Designing an antibody Fv against a Colletotrichum ATG5 protein

The target was an autophagy protein ATG5 UblA domain-containing protein from Colletotrichum, possibly just one domain of it: MDSIPQTLWDAKVPLHITHPSHPNTPLITSLPRFSYLALLVPRCSAFFRSQVSAFHHEELLLRNLPLGLLVDLYQPSLPWRLTVSDGDSWDISDTFLNCVKEVS

The starting binder was an antibody Fv: VH: QVQLQESGPGLVKPSETLSLTCTVSGFSFSSSLWSWIRQPPGKGLEWIGYIFYQGLTNFHSPLKSRVTISVDTSKNQFSLKLSSVTAADTAVYYCAKADPDSPSSEYGGPNFDYWGQGTLVTVSS VL: DIQMTQSPSSLSASVGDRVTITCRASENIKNNLAWYQQKQGKAPKLLLYAADKLEDGVPSRFSGSGSGTDYTLTISSLQPEDFATYFCQHSFSIPYTFGQGTKLEIK

Here is the predicted structure of the unmutated complex.
């Protein structure tokens, strides 16, 4: 038995995303473990009508790593409650550059 | 072949707890919003609350102190408990599903694309 | 809580008529609006979402429009199977609330 089950490759992480200015307007979605939270930035920006630049677990700024790795590192309760923030110039640059460059 | 089916007592006495179960078939339970919505006879629809996955619940504020929504994934069921019922709680109760990854949720909050048949619960002594 | 008000509460129409139903939200819901059809004795069925997006399998004679607080459902040429009660619902913020319904009758 040498193949990884399809459910492990397609496993999705359930996400509950809020913006601090609109706590009753959650964006609820799921992403595969292979994905990146940064891919949600355009959707979050449109949904919250803001310049979303970052995701937080509690008060911790999340780095641009594969979502599955972030889940394994932080071991959050599921669905994972994330808060977005609008960038100030240094936060936006840091998060965006990490997403675009795929830090190695 | 997605199906949702409500079950539970059709008659509940005042001050007791209304308890309903929704049996789900044809879906993975882990990635959807599971909701209860009620309709008093001859009236409109009232969203009661939802549970996302197994841990996140949100409720209509006037009902919040009386409502529990829970999931039993081993039975593919989610449940509603509404305590301290009165005649005002008489309604047809629907279970419903929203898919957070569907086109509906991509453009906004949850929209309920699958519903059970509904079950009438009467609160009467 | 955001309150949804539908108009009219009921209307009579004939097959082939163009019908419009309006829905007003008590505050801007930014197109987070769905329309449902409910036939007598049955559960609601989703027709439209995001104000103007047609759910799969729904006939193209149904359309939605509007923005902000004011939204409209239009049936361009009424068919016999369209006689039902119609509800709007916002999904902008918790709690999600429904309009009181508009009953569409034959006449």
């Amino acid at each position: 038995m040498d193949s990884i089950p399809q459910t492990l490759w397609d496993a999705k992480v359930p996400l509950h995303i809020t913006h601090p200015s609109h706590p009753n307007t959650p964006l609820i979605t799921s992403l595969p473990r292979f994905s990146y939270l940064a891919l949600l930035v355009p959707r979050c920006s449109a949904f919250f009508r803001s310049q979303v630049s970052a995701f937080h677990h509690e008060e911790l700024l999340l780095r641009n790593l594969p979502l599955g790795l972030l889940v394994d590192l932080y071991q959050p309760s599921l669905p994972w409650r994330l808060t977005v923030s609008d960038g100030d110039s240094w936060d936006i640059s840091d998060t965006f550059l990490n997403c675009v460059k795929e830090v190695s | 072949q997605v199906q949702l089916q409500e079950s539970g007592p059709g008659l509940v006495k005042p001050s007791e707890t209304l308890s309903l179960t929704c049996t789900v078939s044809g879906f993975s339970f882990s990635s959807s919003l599971w909701s209860w919505i009620r309709q008093p006879p001859g009236k409109g629809l009232e969203w009661i609350g939802y549970i996302f996955y197994q841990g996140l619940t949100n409720f209509h504020s006037p009902l919040k102190s009386r409502v529990t929504i829970s999931v039993d994934t081993s039975k593919n069921q989610f449940s509603l408990k509404l305590s301290s019922v009165t005649a005002a709680d008489t309604a047809v109760y629907y279970c419903a599903k929203a898919d957070p990854d569907s086109p509906s949720s991509e453009y906004g909050g949850p929209n309920f694309d699958y519903w059970g048949q509904g079950t009438l619960v009467t609160v009467s002594s | 809580d955001i309150q949804m008000t539908q108009s009219p509460s009921s209307l009579s129409a004939s097959v082939g008529d163009r019908v419009t139903i309006t829905c007003r939200a008590s505050e801007n819901i930014k197109n987070n609006l769905a329309w449902y059809q409910q036939k007598q004795g049955k559960a609601p069925k989703l027709l439209l979402y995001a104000a103007d997006k047609l759910e799969d399998g729904v006939p193209s004679r149904f359309s939605g429009s509007g923005s902000g607080t004011d939204y409209t459902l239009t049936i361009s040429s009424l068919q016999p199977e369209d006689f039902a009660t119609y509800f709007c619902q916002h999904s902008f913020s918790i709690p999600y609330t429904f309009g009181q319904g508009t009953k569409l009758e034959i006449k």

The site spanned strands bearing Lys12, Pro14, His16 and Ile28, a helical stretch with Arg43 and Phe47, and loops with Thr25, Pro26, Arg49 and Pro79. Heavy and light chain residues carry the prefixes H: and L:, numbered sequentially along each chain; unprefixed residues are the target's. All structures and binding outcomes here were computer predictions, not measurements.

1. The first step put glutamine in place of L:Lys30, which lay against the like-charged Arg49, and tyrosine in place of L:Phe92, which grazed Thr25. Predicted binding rose, and both were kept. L:Gln30 still touched Arg49, while L:Tyr92 met Thr25, Phe47 and Arg49, hydrogen-bonding to Arg49 and the Phe47 backbone. Relieved repulsion and the added hydroxyl may both have helped.

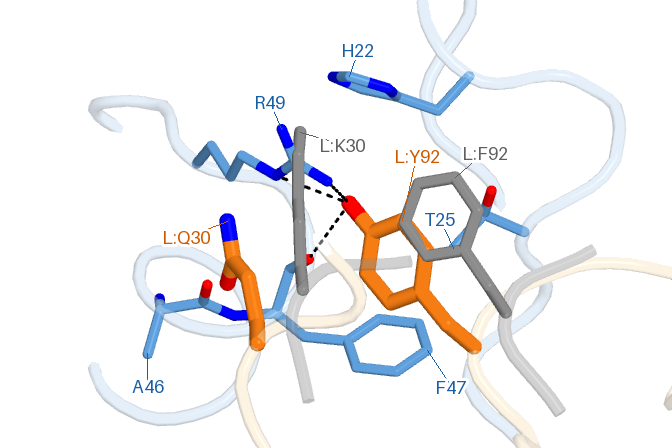
L:Phe92 to tyrosine and L:Lys30 to glutamine near Thr25, Phe47 and Arg49, with old side chains gray, new ones orange and target residues blue. These views use one predicted model apiece and draw its polar contacts as dashes; the discussion ignores those that don't recur across predictions.

2. Lysine went in place of H:Leu33, which touched Ile28; tryptophan in place of H:Tyr53, which covered Pro14, Leu78 and Pro79; and proline in place of L:Tyr92, the partner of Phe47 and Arg49. Grafting these onto the best design so far greatly loosened its predicted grip. No reliable pose emerged. A charge beside Ile28, extra bulk or the lost tyrosine could each have been responsible.

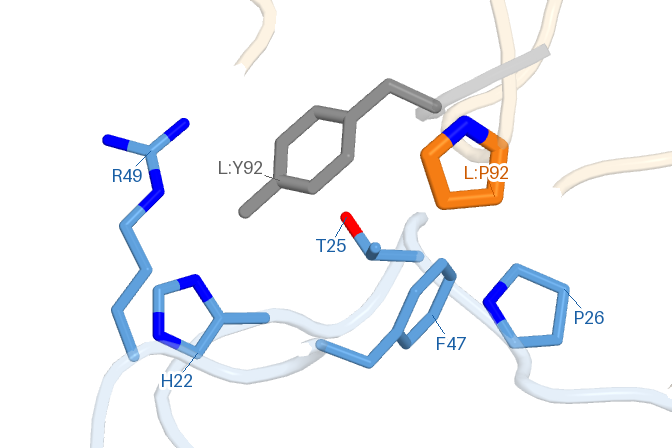
L:Tyr92 to proline, overlaid on the earlier pose near Thr25, Phe47 and Arg49.

3. Leucine in place of H:Pro100, which touched Ile28 and Thr29, came with glutamine in place of H:Gly109, which brushed Phe47. The pair was predicted to enhance affinity and was carried forward. H:Leu100 rested on Ile28, while H:Gln109 lay against Phe47 and hydrogen-bonded to the backbone of Pro26 and Ile28. Its amide plausibly satisfied backbone groups beyond glycine's reach, though leucine may have contributed.

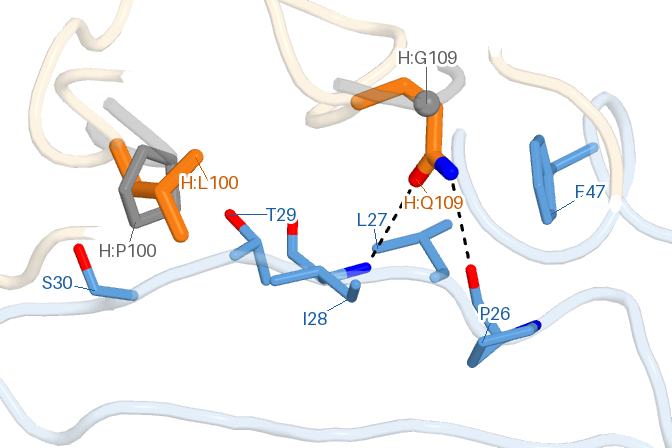
H:Pro100 to leucine and H:Gly109 to glutamine near Pro26, Ile28 and Phe47.

4. Histidine was tried in place of H:Tyr50, which leaned on Ile28, and aspartate in place of L:Asn32, which skimmed Phe47. In predicted binding, a large advantage went to the best design so far. The pose shifted, H:His50 scarcely reached Ile28, H:Phe52 left Leu15 and His16, and L:Tyr92 lost its bond to Phe47. A smaller ring or a charge beside Phe47 may have unsettled the fit.

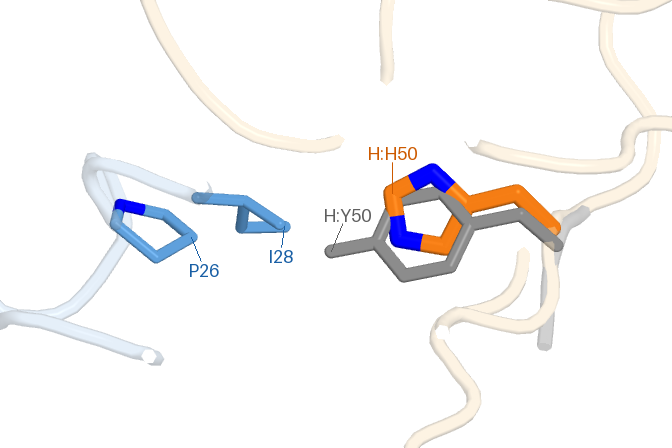
H:Tyr50 to histidine near Pro26 and Ile28.

5. This step put threonine in place of H:Ser31, which touched Trp9, and alanine in place of L:Tyr96, which grazed Pro26 and Ile28. Per the model, binding moved downward. H:Thr31 met Lys12, L:Ala96 held no lasting contact, and the shifted pose separated L:Tyr92 from Phe47. Removing the ring may have left a gap near Ile28.

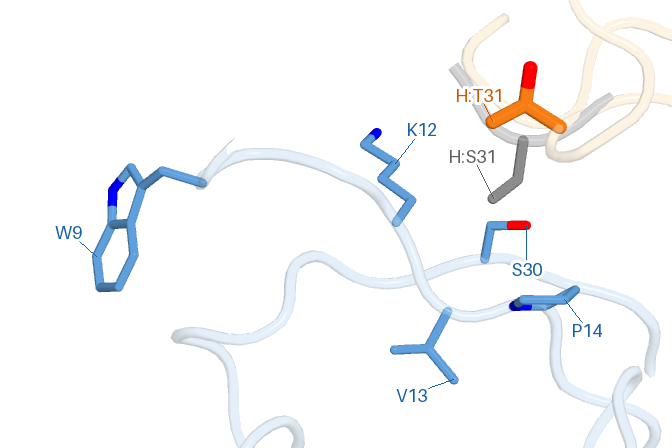
H:Ser31 to threonine near Trp9 and Lys12.

6. Next came aspartate in place of H:Ser31, beside Trp9, and phenylalanine in place of H:Glu106, whose backbone bonded to Arg43. Binding was evaluated for the pair, which hurt it in the model. Neither new residue kept a steady contact, so losing the Trp9 and Arg43 interactions was a plausible cause.

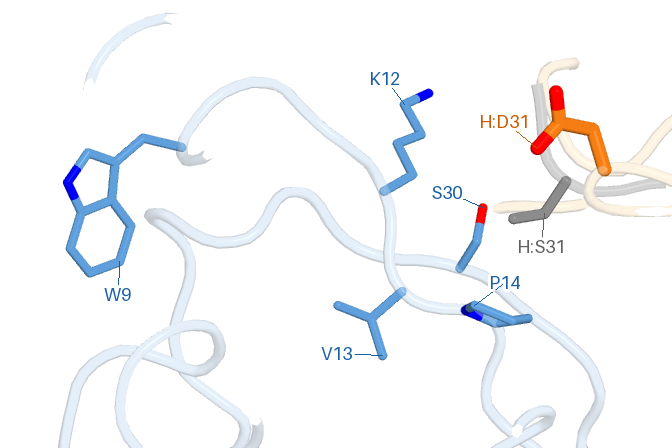
H:Ser31 to aspartate near Trp9 and Lys12.

7. Threonine went in place of H:Gly108, lysine in place of L:Asn28, and tryptophan in place of L:Tyr96. The old residues only brushed the target: glycine at Ile28 and Arg43, asparagine at Arg49, and tyrosine at Pro26 and Ile28. Predicted binding rose, and all three were kept. L:Trp96 settled against Ile28 and the H:Thr108 backbone bonded to Arg43, while L:Lys28 stayed marginal. Elsewhere, H:Glu106 gained a salt bridge to Lys12, and the backbones of H:Ser102 and H:Ser105 bonded to Lys12 and Thr29. A better-seated CDR-H3 loop and a larger ring on Ile28 were both possible explanations.

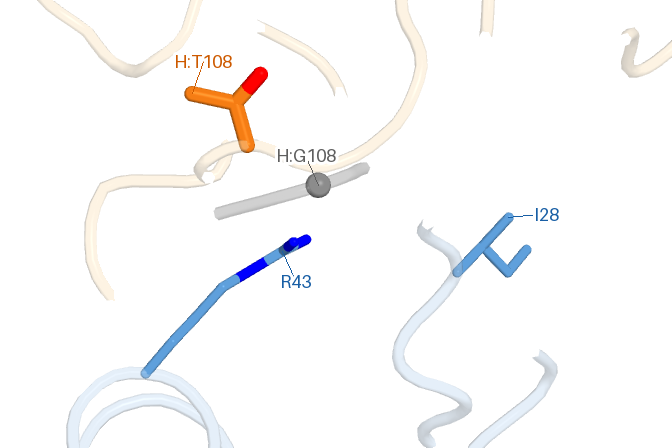
H:Gly108 to threonine near Ile28 and Arg43.

8. Isoleucine in place of H:Gly26 and serine in place of H:Gly55, neither position steadily touching the target, accompanied glutamate in place of H:Pro103, which grazed Lys12. Adding these left the predicted grip essentially unchanged, and they were not kept. H:Ser55 bonded to the Leu78 backbone, H:Ile26 stayed clear, and H:Glu103 formed no salt bridge. These positions were probably too peripheral to matter much.

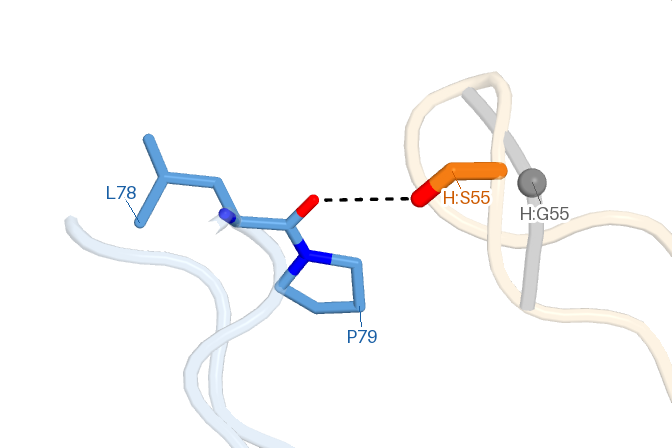
H:Gly55 to serine near Leu78 and Pro79.

9. Arginine went in place of H:Tyr50, on Ile28; lysine in place of H:Leu56, on His16, Pro79 and Arg81; and asparagine in place of H:Pro103, at the fringe of Lys12. The combination was predicted to reduce affinity sharply. The model could not place the binder with confidence. Positive charges facing the greasy Ile28 and the like-charged Arg81 were the likeliest culprits.

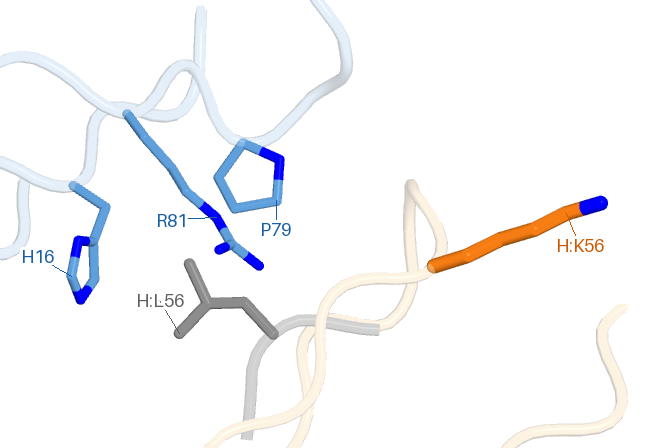
H:Leu56 to lysine, overlaid on the earlier pose near His16, Pro79 and Arg81.

10. Lysine in place of H:Gln54, which had no steady contact, was paired with glutamate in place of H:Pro103, which skimmed Lys12. Against the best design so far, predicted binding was about a tie, and neither was adopted. H:Ser105 gained a hydrogen bond to Lys12, but neither new charge found a firm partner, presumably remaining in solvent.

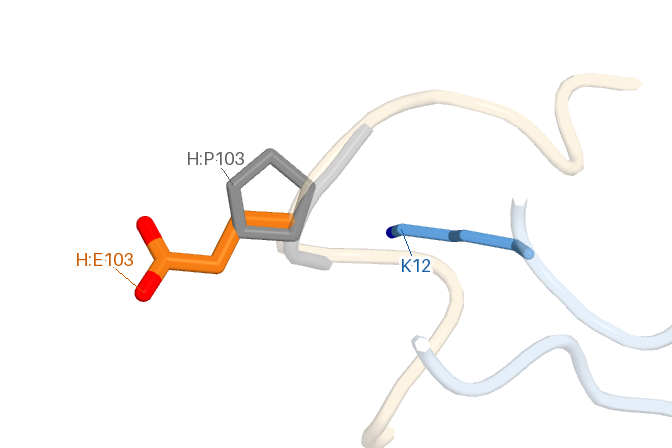
H:Pro103 to glutamate near Lys12.

11. Serine in place of the non-contacting H:Gly55 and glutamate in place of H:Pro103, near Lys12, were now tried by themselves. Modelled binding moved neither up nor down appreciably, so both were dropped. The bond to Leu78 reappeared, perhaps merely replacing one to water. Comparison with step 8 suggested that H:Ile26 had made little difference.

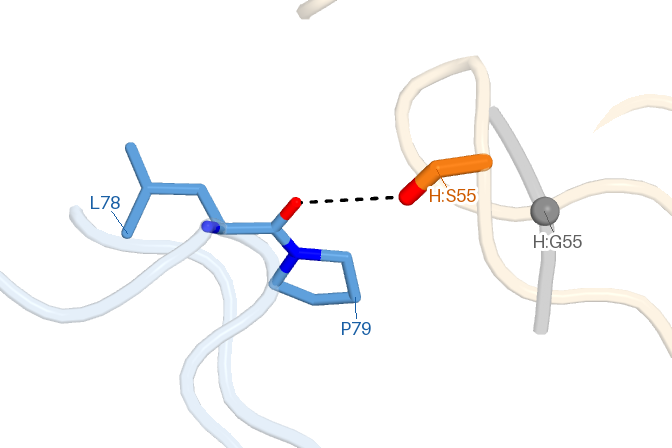
H:Gly55 to serine beside Leu78 and Pro79.

12. Asparagine went in place of H:Tyr107, which brushed Arg43, and tyrosine in place of H:Thr108, whose backbone bonded to it. On evaluation, the pair neither helped nor hurt predicted binding and was set aside. Both new residues bonded to Arg43 through their backbones, which probably explained the tolerance for such different side chains.

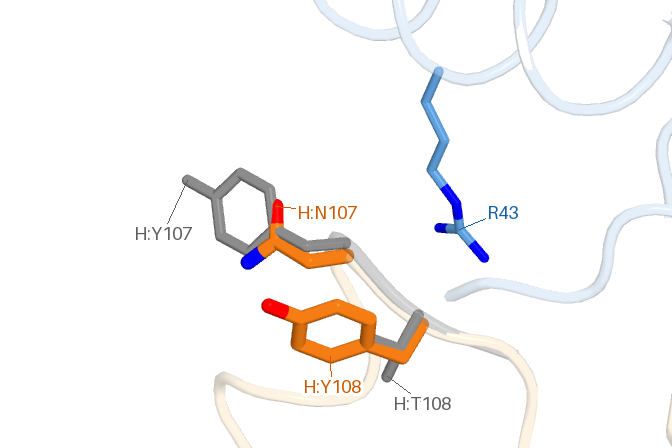
H:Thr108 to tyrosine and H:Tyr107 to asparagine near Arg43.

13. This step put tryptophan in place of H:Tyr50, on Ile28, and phenylalanine in place of L:Tyr92, which hydrogen-bonded to Phe47 and Arg49. Predicted binding dropped steeply. L:Phe92 still touched Thr25 and Phe47 but lost both bonds. H:Trp50 stayed on Ile28, yet H:Phe52 left His16 and H:Leu56 left Arg81. H:Asp101 traded its backbone bond to Lys12 for a salt bridge. The missing hydroxyl, crowding by tryptophan, or both may have been to blame.

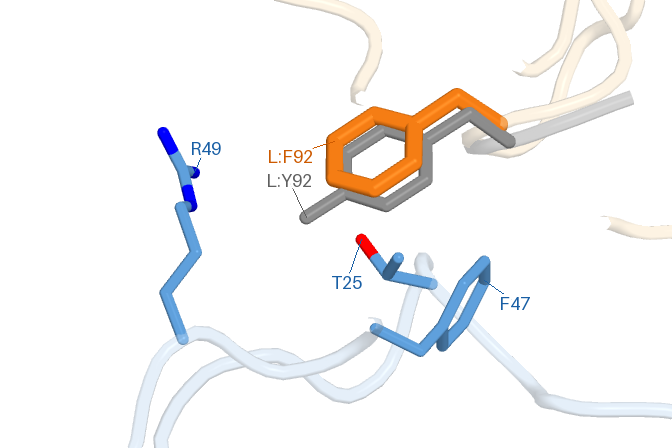
L:Tyr92 to phenylalanine near Thr25, Phe47 and Arg49.

14. Lysine went in place of H:Phe52, which spanned Pro14, Leu15, His16, Ile28 and Pro79, and methionine in place of H:Gln109, which bonded to Pro26, Ile28 and Arg43. Grafting these on loosened the predicted grip severely, leaving no trustworthy pose. Lysine would bring charge into a largely nonpolar patch, and methionine could not reproduce the amide's bonds; either might have sufficed.

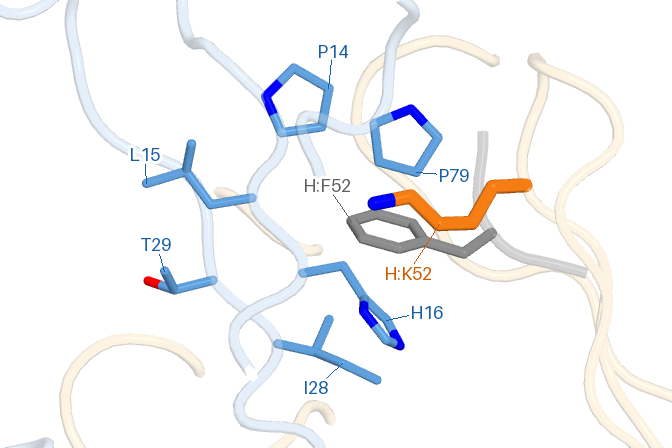
H:Phe52 to lysine, overlaid on the earlier pose near Pro14, His16, Ile28 and Pro79.

15. Phenylalanine in place of H:Tyr107, which grazed Arg43, joined aspartate in place of L:Asn32, on Phe47, and arginine in place of L:Trp96, on Ile28. The set was predicted to reduce affinity greatly. H:Phe107 and L:Arg96 had no stable contacts, and L:Asp32 only skimmed Phe47. H:Gln109 gained contact with Leu27 and Ile28, but H:Tyr50 left Ile28 and backbone bonds to Lys12 disappeared. Charges beside nonpolar surfaces again seemed a likely cause.

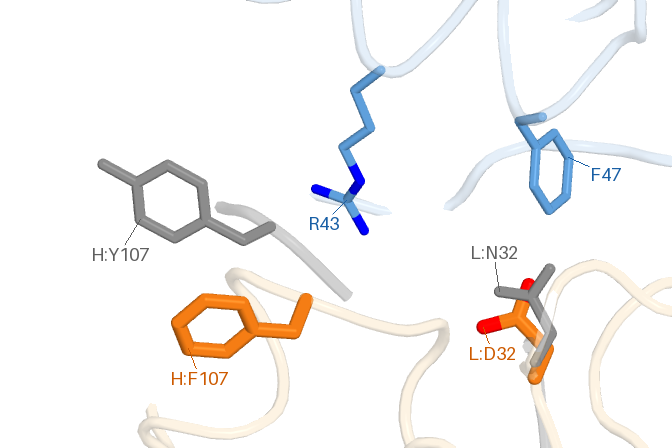
L:Asn32 to aspartate and H:Tyr107 to phenylalanine near Arg43 and Phe47.

16. Valine was tried in place of H:Leu56, on His16, Pro79 and Arg81, with arginine in place of H:Asn58, which brushed His16 and Pro26. The predicted result was roughly a tie, and neither was retained. H:Val56 kept the same partners, H:Arg58 grazed His16 and Thr18, and H:Tyr50 gained a bond to His16. A smaller aliphatic side chain apparently served as well as leucine.

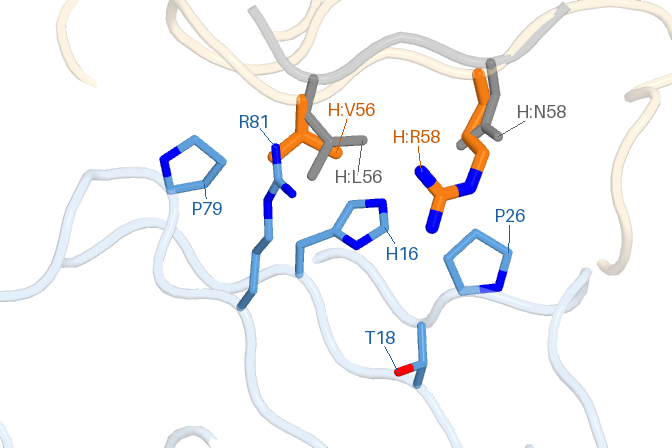
H:Leu56 to valine and H:Asn58 to arginine near His16, Pro79 and Arg81.

17. Phenylalanine went in place of H:Glu106, salt-bridged to Lys12; glycine in place of H:Gln109, bonded to Pro26, Ile28 and Arg43; and phenylalanine in place of L:Tyr92, bonded to Phe47 and Arg49. Per the model, binding moved far downward. All those interactions vanished and the pose shifted, leaving H:Phe106 on Arg43, H:Gly109 grazing Phe47 and L:Phe92 on Thr25. New contacts elsewhere apparently could not replace the polar anchors.

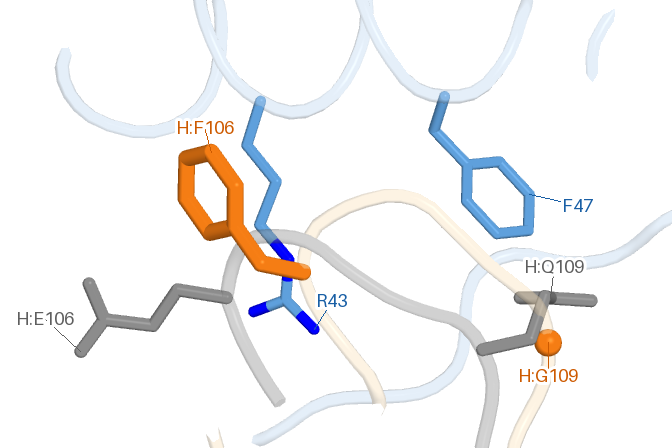
H:Glu106 to phenylalanine and H:Gln109 to glycine near Arg43 and Phe47, with the earlier binder overlaid on the new pose.

The best design overall came from step 7 and combined H:Leu100, H:Thr108, H:Gln109, L:Lys28, L:Gln30, L:Tyr92 and L:Trp96. It had a confidently modelled interface and was predicted to bind far better than the start: VH: QVQLQESGPGLVKPSETLSLTCTVSGFSFSSSLWSWIRQPPGKGLEWIGYIFYQGLTNFHSPLKSRVTISVDTSKNQFSLKLSSVTAADTAVYYCAKADLDSPSSEYTQPNFDYWGQGTLVTVSS VL: DIQMTQSPSSLSASVGDRVTITCRASEKIQNNLAWYQQKQGKAPKLLLYAADKLEDGVPSRFSGSGSGTDYTLTISSLQPEDFATYFCQHSYSIPWTFGQGTKLEIK

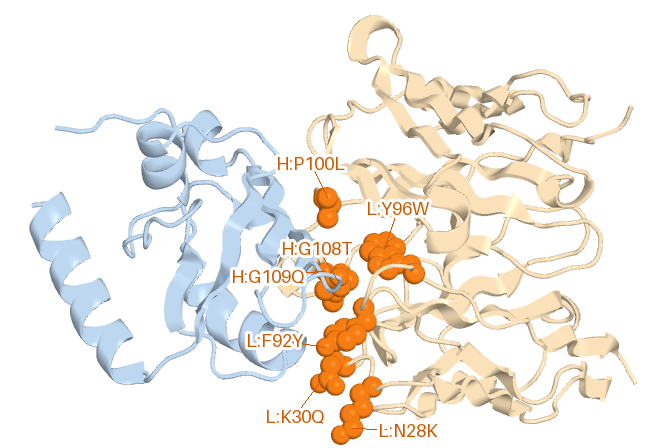
The final complex, with the target pale blue, the binder pale orange and side chains differing from the start as orange spheres.

Because substitutions always came in groups, individual preferences remained inferences. The predictions favored a nonpolar cradle around Ile28, built from H:Leu33, H:Tyr50, H:Leu100, H:Pro110 and L:Trp96. Beside it, they favored aromatic H:Phe52 and H:Tyr53 over Pro14 and Pro79, and leucine or valine at H:56. Every variant that put a charge at H:33, H:50, H:52, H:56, L:32 or L:96 fared much worse in the model, as did every replacement of H:Tyr50.

Around this core, the predictions favored well-placed polar groups: the H:Gln109 amide against the Pro26 and Ile28 backbone, the L:Tyr92 hydroxyl toward Phe47 and Arg49, H:Glu106 opposite Lys12, and neutral L:Gln30 beside Arg49. The CDR-H3 backbone held Lys12, Thr29 and Arg43, leaving some side-chain freedom at H:107 and H:108. Added charges or hydrogen bonds at the rim brought no predicted gain, so the predictions favored keeping the cradle uncharged and its polar anchors intact.